# Minibinder design against a basic secretory protease

The target was a basic secretory protease from seed plants (Spermatophyta), possibly one domain of the full protein.

Target sequence: MKNLTILITSLLALALLDPTHALEFVAANNAIGTPGGNRFDSEFGLEYTLQTMNSASEFIWRAFQQDEATRRPVSRITTTIENEDGVAYTSGDHIRVSAQYIANFNGDVRREIVGLLYHEVAHSWQYNGQGHAPSGLIEGVADYLRLTSGYAAPYWIKPGGGDRWDQGYDVTAYFLQYCEGLRQGFVADLNAKMKDGYNVGFFQDLVGKSVDQLWSDYKARYGN

Starting 63-residue minibinder: LPPDKNGEYILTVVDFRDADGDPLQLFFLFPGDMPKAERQRIIREKVLEKLRRVAEEKRRRRQ

In silico complex, binder last:
């Protein structure tokens, strides 16, 4: 009875759940035969790319304090290695990584690609204020997730550096880490507020200070 | 794992629950050129197998 009951219940649940709603990670090397495509295959590989995309997603969901009901309804994230310049970018849940960047990278390319993937996967899971959030904040949240996962790059600016809070990337990432230190859960709550729009007053709402005051305090803390 | 003709792979992550409501997860690595219907068939078979195994393990622990 128990095994039949479990099987019947599970068959009904599986029949109601379309497997195409399962989360899929796709990876392909479109740069095979180039120096960067070949380096990617020998030093990183597509299987590790898929595993890293999954690990990054799980880390990001934890950092955003989200579960399946509260995260963005993403069903597929794709990474391709392309024979093009630049570093990496994401559009429509498709991550493109530059084979030319991989070819020319001096150092631990495995760690660098993991970091790039954490940054780019974050773009699939983060909210962007329905397009109204500053691009520097969006890139800063992605790099905050890269930072707190342990994959900050050695070429990043020092904490306390930069000219504007919304400059983006490492500059904004360290500023967001400062804000998180003032109020545990700040980044998760800021991301949640950006589901339906953006208002710079969100900083005041969450930490009790304007973003300009927070930036000033951050710079002063690092002697800047 | 051998790639498809385009060197593509698909990792499918499937979340489901047993009869007690306990969460379960399975991972499937497919060549990208495996048809969707075949991937779905394999997933269904393995999900059912996992549920049977979990149920048997729980029954043994109660004995």
């Amino acid at each position: 009875m128990k095994n039949l009951t479990i099987l019947i219940t599970s068959l009904l649940a599986l029949a109601l759940l379309d497997p195409t709603h399962a989360l899929e990670f796709v990876a392909a090397n479109n740069a095979i035969g180039t120096p960067g495509g070949n380096r990617f295959d020998s030093e990183f590989g597509l299987e590790y790319t898929l595993q890293t995309m999954n690990s990054a997603s799980e880390f990001i969901w934890r950092a955003f304090q989200q579960d399946e009901a509260t995260r963005r309804p993403v069903s597929r994230i794709t990474t391709t290695i392309e024979n093009e310049d630049g570093v990496a970018y994401t559009s429509g849940d498709h991550i493109r990584v530059s084979a030319q960047y991989i070819a020319n990278f001096n150092g631990d390319v495995r760690r660098e690609i993991v970091g790039l993937l954490y940054h780019e996967v974050a773009h699939s899971w983060q909210y962007n204020g329905q397009g109204h959030a500053p691009s520097g904040l969006i890139e800063g949240v992605a790099d905050y997730l890269r930072l707190t996962s342990g994959y900050a790059a050695p070429y990043w600016i020092k904490p306390g550096g930069g000219d504007r809070w919304d400059q983006g990337y490492d500059v904004t990432a360290y500023f967001l880490q400062y804000c998180e230190g003032l109020r545990q859960g700040f980044v998760a709550d800021l991301n949640a507020k950006m589901k339906d729009g953006y208002n710079v007053g969100f900083f005041q709402d969450l930490v009790g200070k304007s973003v300009d005051q927070l930036w000033s305090d951050y710079k002063a803390r690092y002697g800047n | 794992l051998p790639p498809d003709k385009n060197g593509e792979y698909i990792l499918t992550v499937v979340d489901f629950r047993d009869a007690d409501g306990d969460p379960l997860q399975l991972f499937f690595l497919f060549p990208g050129d495996m048809p969707k219907a075949e991937r779905q068939r394999i997933i269904r078979e393995k999900v059912l197998e996992k549920l049977r195994r979990v149920a048997e393990e729980k029954r043994r622990r109660r004995q």

The site centered on an exposed target strand, where Leu23, Phe25 and Ala27 paired backbone to backbone with the binder's first strand. Target Leu46 and Leu50 offered a hydrophobic surface on a neighboring helix. All structures and outcomes here were computed, and none was measured.

Each round made swaps in the parent, the best binder up to that point, and was judged against it.

## Round 1

Thr12Lys+Val13Leu weakened the modelled interaction. In the parent's first strand, Thr12 rested against target Glu24, while Val13 hydrogen-bonded to the backbone of target Leu23 and packed against Phe25. The variant could not be placed reliably. Both swaps removed β-branched residues, which suit strands, so poorer pairing was one possible cause.

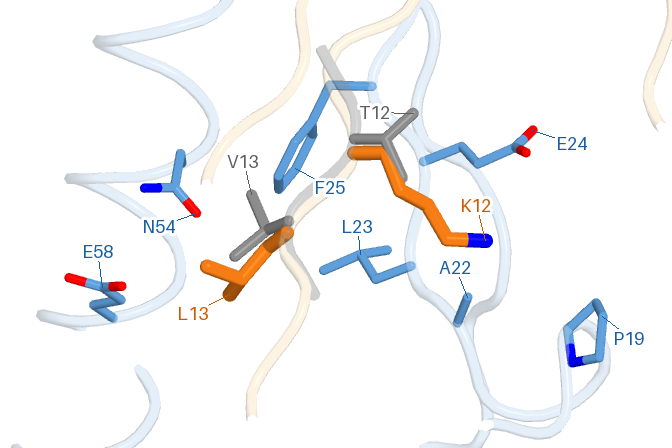
Thr12Lys+Val13Leu near target Leu23, Glu24 and Phe25, with old side chains in gray, new ones in orange and target residues in blue. Here and below, any dashes link polar atoms that lie close in one sampled model; the discussion ignores those that don't recur across predictions.

## Round 2

Asp15Ser greatly improved the modelled interface. Asp15, further along the same strand, had made no lasting contact, whereas serine grazed target His21. Binder Gln40 also left target Pro19. These small changes did not explain so large a gain, though a small, neutral side chain may have fitted the strand edge more easily than a carboxylate. This variant became the parent.

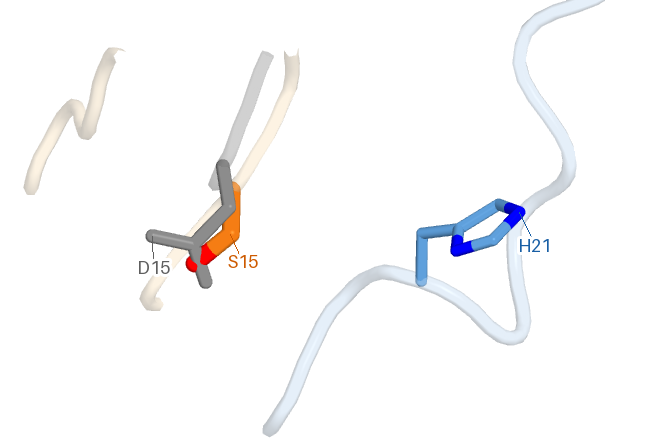
Asp15Ser beside target His21.

## Round 3

Glu8Arg+Ile10Val made binding much less likely, by the model. Loop residue Glu8 had lain against target Val26 and Ala28, and strand residue Ile10 against target Glu24 and Val26. No dependable pose emerged, so the charge reversal and the loss of hydrophobic bulk could not be told apart as causes.

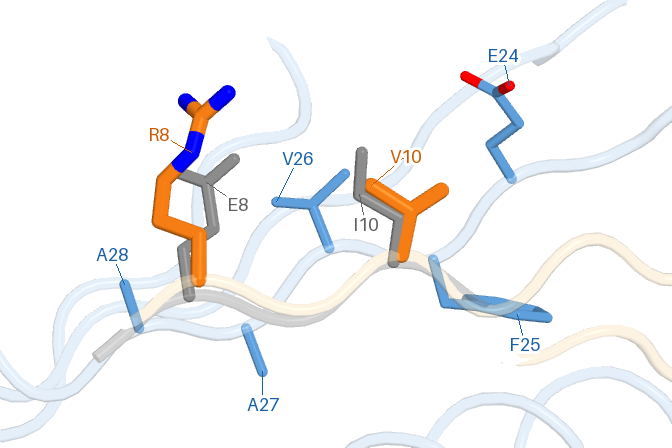
Glu8Arg+Ile10Val along target Glu24 to Ala28.

## Round 4

With Glu8Asp+Gln25Met+Gln40Leu+Leu51Ala, the modelled interface deteriorated sharply. The binder moved, and Asp8 traded packing on target Val26 for Leu46, keeping Ala28 and adding a backbone hydrogen bond to Ala27. Position 25, in the second strand, still only brushed target Glu58, and helix positions 40 and 51 stayed clear of the target. The contacts did not single out a cause.

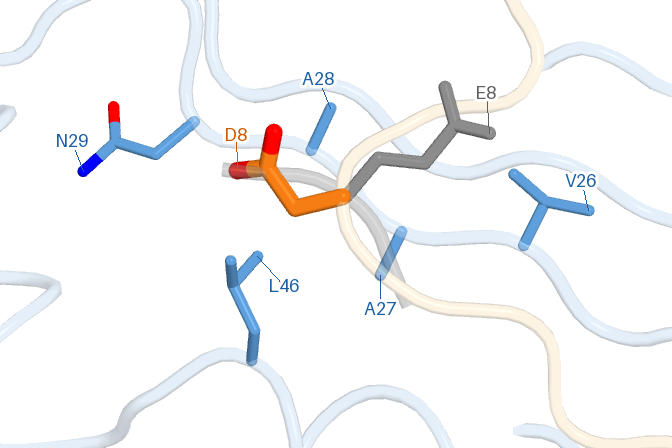
Glu8Asp near target Val26, Ala27, Ala28 and Leu46.

## Round 5

Gly7Leu+Tyr9Trp was predicted to improve binding. In the loop, Leu7 only skimmed target Leu46, as glycine had. Trp9 kept tyrosine's backbone bond to target Ala27 and its packing on Leu46, but no longer packed on Leu50. Binder Leu48 gained a hydrophobic contact with target Leu11, while binder Glu8 left target Ala28. Neither swap could be credited alone, and both were carried forward.

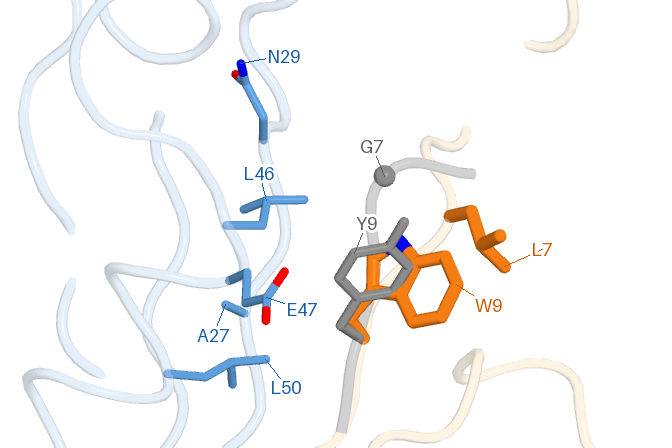
Gly7Leu+Tyr9Trp near target Ala27, Leu46 and Leu50.

## Round 6

After Glu8Ile+Trp9Tyr, the modelled interaction got weaker. Ile8 packed against target Ala28, where glutamate had used Val26. Tyr9 made the same main contacts as tryptophan, with target Ala27 and Leu46. Binder Leu48 lost its hold on target Leu11, which may have contributed.

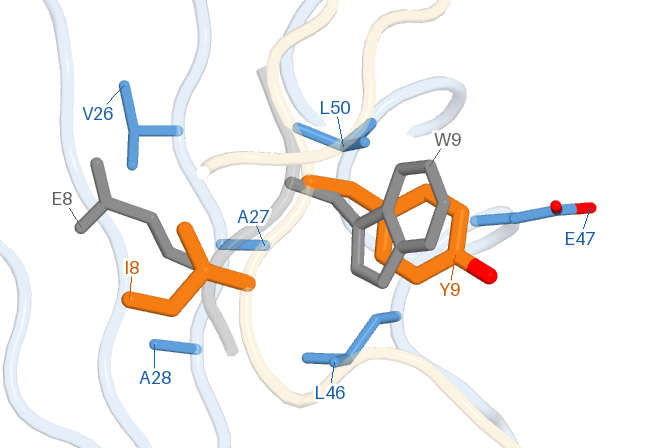
Glu8Ile+Trp9Tyr near target Val26, Ala27, Ala28 and Leu46.

## Round 7

Trp9Tyr+Phe27Lys+Arg44Asp+Arg59Ala strengthened the modelled interaction. In the second strand, Phe27 had hardly reached target Asn54, but Lys27 formed a salt bridge with target Glu58, a natural partner for a long, positive side chain. In the helix, position 44 lost a faint contact with target Ala15, and position 59 stayed off the interface.

The binder also settled differently. Tyr9 lacked the bond to target Ala27 and the packing on Leu46, and binder Glu8 left target Val26. The binder's N-terminal loop now engaged, with Leu1 against target Thr78 and His94 and Asp4 in a salt bridge with target Arg76. No swap was isolated, and all four passed into the new parent.

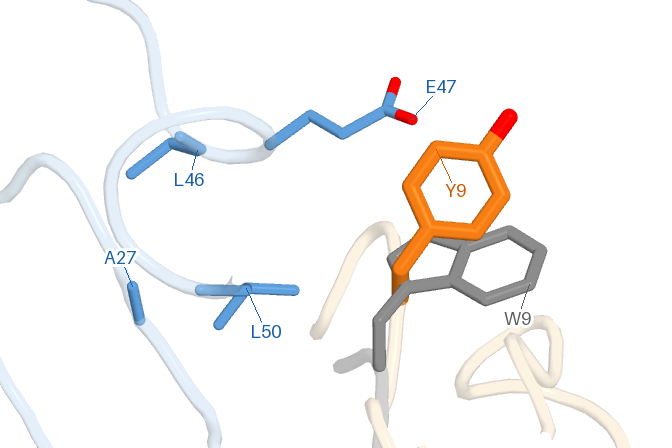
Trp9Tyr near target Ala27, Leu46, Glu47 and Leu50.

## Round 8

Leu1Gln+Val14Gln was predicted to impair binding severely. Polar Gln1 abandoned the target Thr78 and His94 patch that leucine had covered. In the first strand, Gln14 packed on target Ala22, which valine had only grazed. The pose changed, restoring binder Tyr9's bond to target Ala27 but breaking the salt bridges from binder Asp4 to target Arg76 and from binder Arg17 to target Asp67.

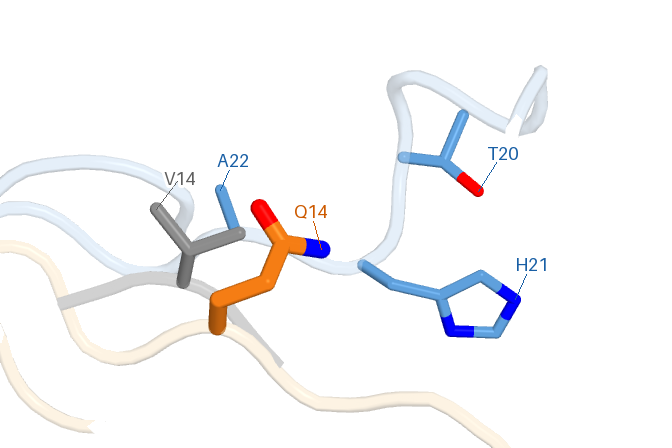
Leu1Gln+Val14Gln, showing position 14 beside target Thr20, His21 and Ala22.

## Round 9

The modelled interface was much poorer with Glu8Gly+Val14Phe+Ala19Leu+Leu29Gly. Bulky Phe14 reached target Leu17 and Ala22, and loop position 19 moved from target Leu11 to Leu12. Gly8 made only glancing contacts, and Gly29 lost leucine's light touch on target Glu47 and Leu50. As the binder shifted, its Leu1 and Asp4 let go, a loss that the new hydrophobic contacts apparently did not offset.

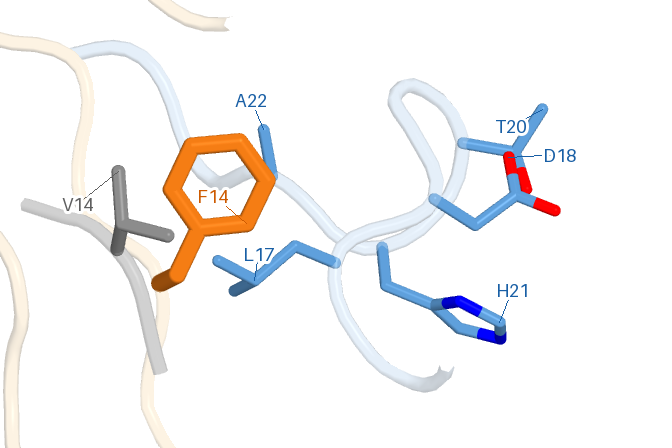
Val14Phe near target Leu17, Thr20, His21 and Ala22.

## Round 10

Leu7Gly alone left the binder far less likely to bind, by the model. In this parent Leu7 packed against target Val26, while glycine merely skimmed target Ala27, Ala28 and Leu46. Binder Glu8 took over Val26 and Tyr9 regained its bond to target Ala27, but binder Leu1 and Asp4 lost their partners. Leucine probably helped to position the whole loop, which flexible glycine, with no side chain, could not do.

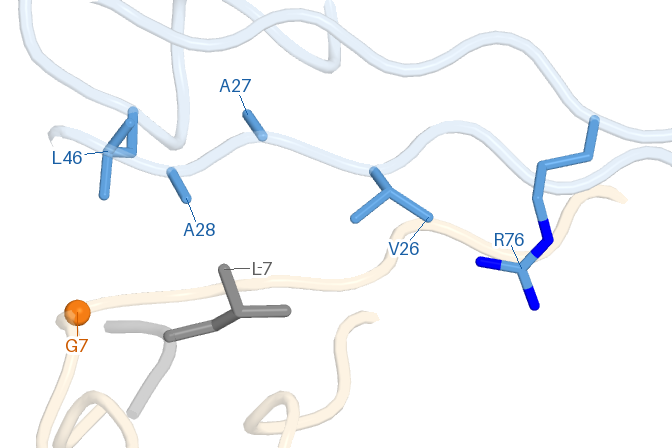
Leu7Gly near target Val26, Ala27, Ala28 and Arg76.

## Round 11

Leu7Gly+Glu56Ala weakened the modelled interaction substantially. Position 7 again gave up target Val26, and binder Leu1 and Asp4 again came away. Helix position 56 had no stable contact before or after, so the glycine seemed enough to account for the result.

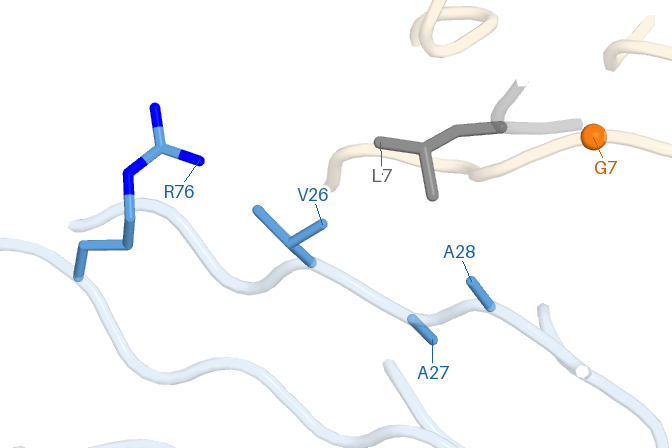
Leu7Gly near target Val26, Ala28 and Arg76.

## Round 12

Leu7Gly+Glu8Ile brought a steep deterioration in the modelled interface. Ile8 packed on target Ala28, where glutamate had only brushed Leu46. Yet Gly7 lost target Val26, and binder Leu1 and Asp4 detached. A hydrophobic side chain one position along did not substitute for Leu7.

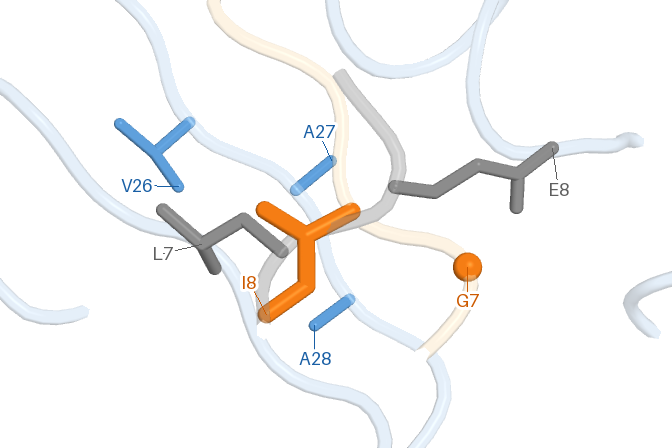
Leu7Gly+Glu8Ile near target Val26, Ala27 and Ala28, with the old binder laid onto the new pose.

## Round 13

Glu8Ile by itself was predicted to impair binding. Isoleucine again found target Ala28, binder Tyr9 returned to target Ala27 and Leu46, and binder Leu29 packed on target Glu47. However, binder Leu1 and Asp4 disengaged even with Leu7 present. Packing at Ala28 may have drawn the loop into a less favorable arrangement.

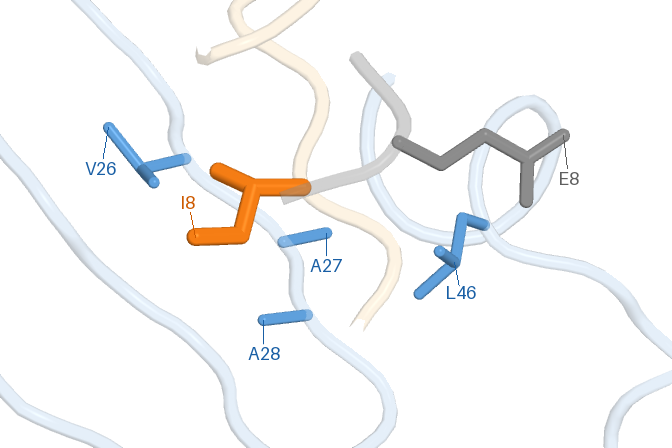
Glu8Ile near target Val26, Ala28 and Leu46.

## Round 14

With Leu7Gly+Arg53Ala, binding was less likely, by the model. Gly7 surrendered target Val26 to binder Glu8, and the Leu1 and Asp4 contacts disappeared once more. The decline was milder than with Leu7Gly alone. The contacts did not say why, since neither residue at helix position 53 engaged the target.

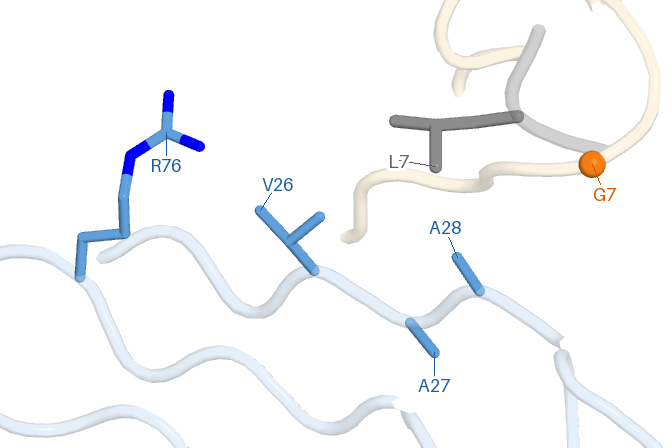
Leu7Gly near target Val26, Ala27 and Arg76.

## Round 15

Asp4Ser made the modelled interaction weaker. Neutral serine could not keep the salt bridge to target Arg76 and only grazed target Ile32. Binder Leu1 left target Thr78 and His94, and binder Leu7 exchanged packing on target Val26 for a backbone bond to Asn29. The charge pair therefore appeared to steady the surrounding loop as well.

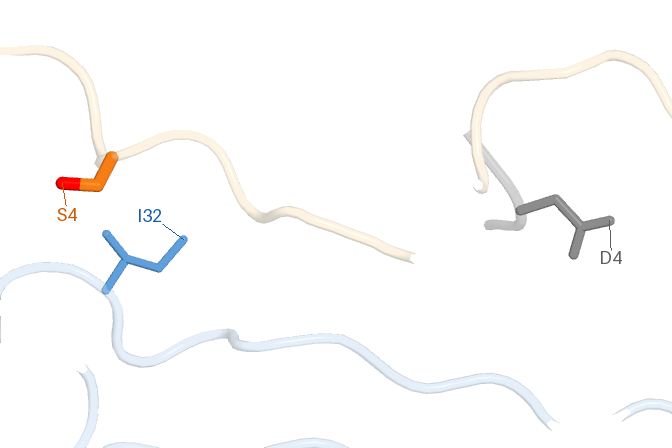
Asp4Ser near target Ile32, with the old binder laid onto the new pose.

## Round 16

For Leu1Phe+Ile10Met+Val14Ser+Arg17Gln, the model predicted greatly impaired binding. Phe1, although hydrophobic, did not hold leucine's place on target Thr78 and His94. Uncharged Gln17 lost arginine's salt bridges to target Asp67 and Glu68. Met10 and Ser14 reproduced the old contacts, but binder Asp4 and Leu7 lost theirs. Releasing both ends of the paired strand was a plausible cause.

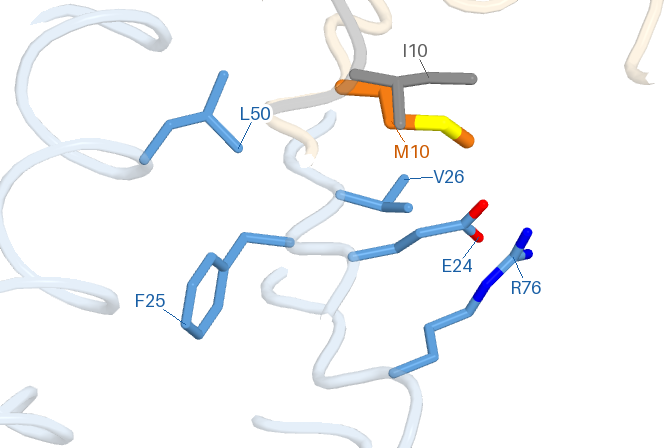
Ile10Met near target Glu24, Phe25 and Val26.

## Round 17

Under Asp4Glu+Val14Arg, the modelled interface deteriorated badly. Asp4 had paired with target Arg76, and Val14 had sat lightly by target Thr20, His21 and Ala22. The variant had no trustworthy pose. Glutamate preserved the charge, so its extra length or the bulk and charge of arginine could have been responsible.

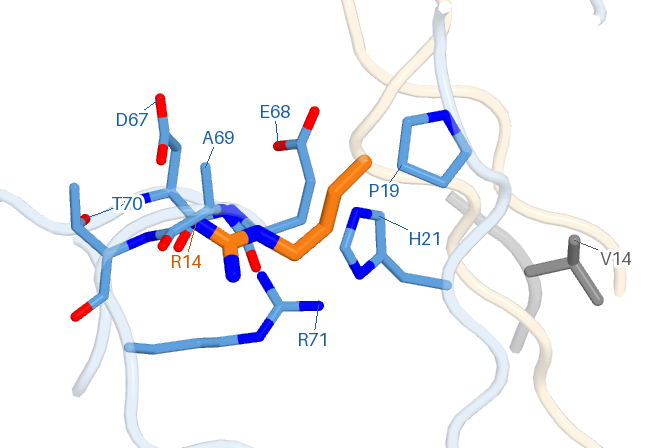
Val14Arg near target Pro19, His21, Asp67 and Glu68, with the variant laid onto the earlier design's pose.

## Round 18

Glu8Asp+Ile10Leu+Thr12Ser+Leu29Met left the modelled interaction much weaker. Asp8 remained peripheral, Leu10 kept isoleucine's packing on target Glu24 and Val26, and Met29 packed more closely on target Leu50. Ser12, however, only grazed target Glu24, where threonine had packed, and binder Arg17 lost its bridge to target Asp67. Removing β-branching at positions 10 and 12 may have loosened the strand, though neither swap was tested alone.

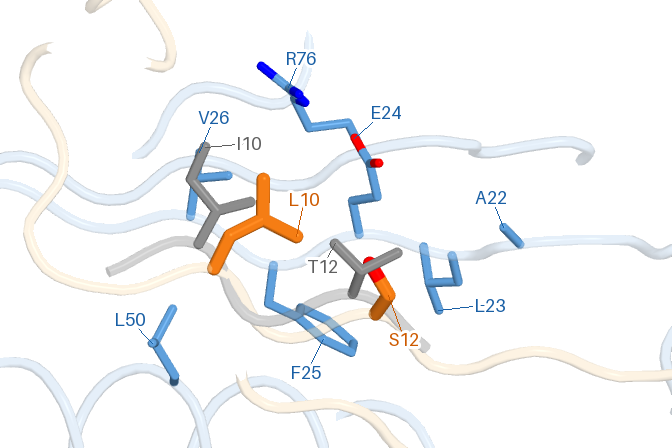
Ile10Leu+Thr12Ser near target Leu23, Glu24 and Val26.

## The best design and what the predictions favored

The round 7 design was best overall, with a confidently modelled interface and far stronger predicted binding than the start. It carried Gly7Leu+Asp15Ser+Phe27Lys+Arg44Asp+Arg59Ala.

Final sequence: LPPDKNLEYILTVVSFRDADGDPLQLKFLFPGDMPKAERQRIIDEKVLEKLRRVAEEKARRRQ

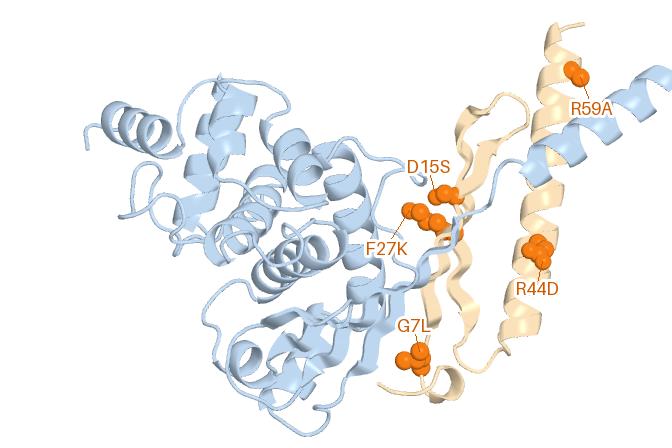
The whole final complex, with the target in pale blue, the binder in pale orange and side chains that differ from the start as orange spheres.

The predictions favored a binder strand paired with the target's exposed edge, with backbone bonds from binder positions 11, 13 and 15 to target Phe25, Leu23 and His21. Binder Leu11 covered target Phe25 and Leu50, and small, neutral serine was much preferred to aspartate at 15. The β-branched run of Ile10, Thr12, Val13 and Val14 looked worth keeping, although it was only ever changed in combinations.

They also favored a docked N-terminal loop, with leucine at 1 on target Thr78 and His94, aspartate at 4 against target Arg76, and leucine at 7 on target Val26. Elsewhere, positive side chains met the target's acids: binder Arg17 with Asp67 and Glu68, Lys27 with Glu58, and Arg39 with Glu24, though Arg39 also lay near the like-charged target Arg76. Binder Phe16 on target Thr20, and Ala19 and Ala55 on target Leu11, added packing.

The clearest things to avoid were glycine at 7, isoleucine at 8 and serine at 4, each unfavorable on its own. Once the loop had docked, the predictions consistently disfavored releasing it, even in exchange for new packing or a restored backbone bond to target Ala27.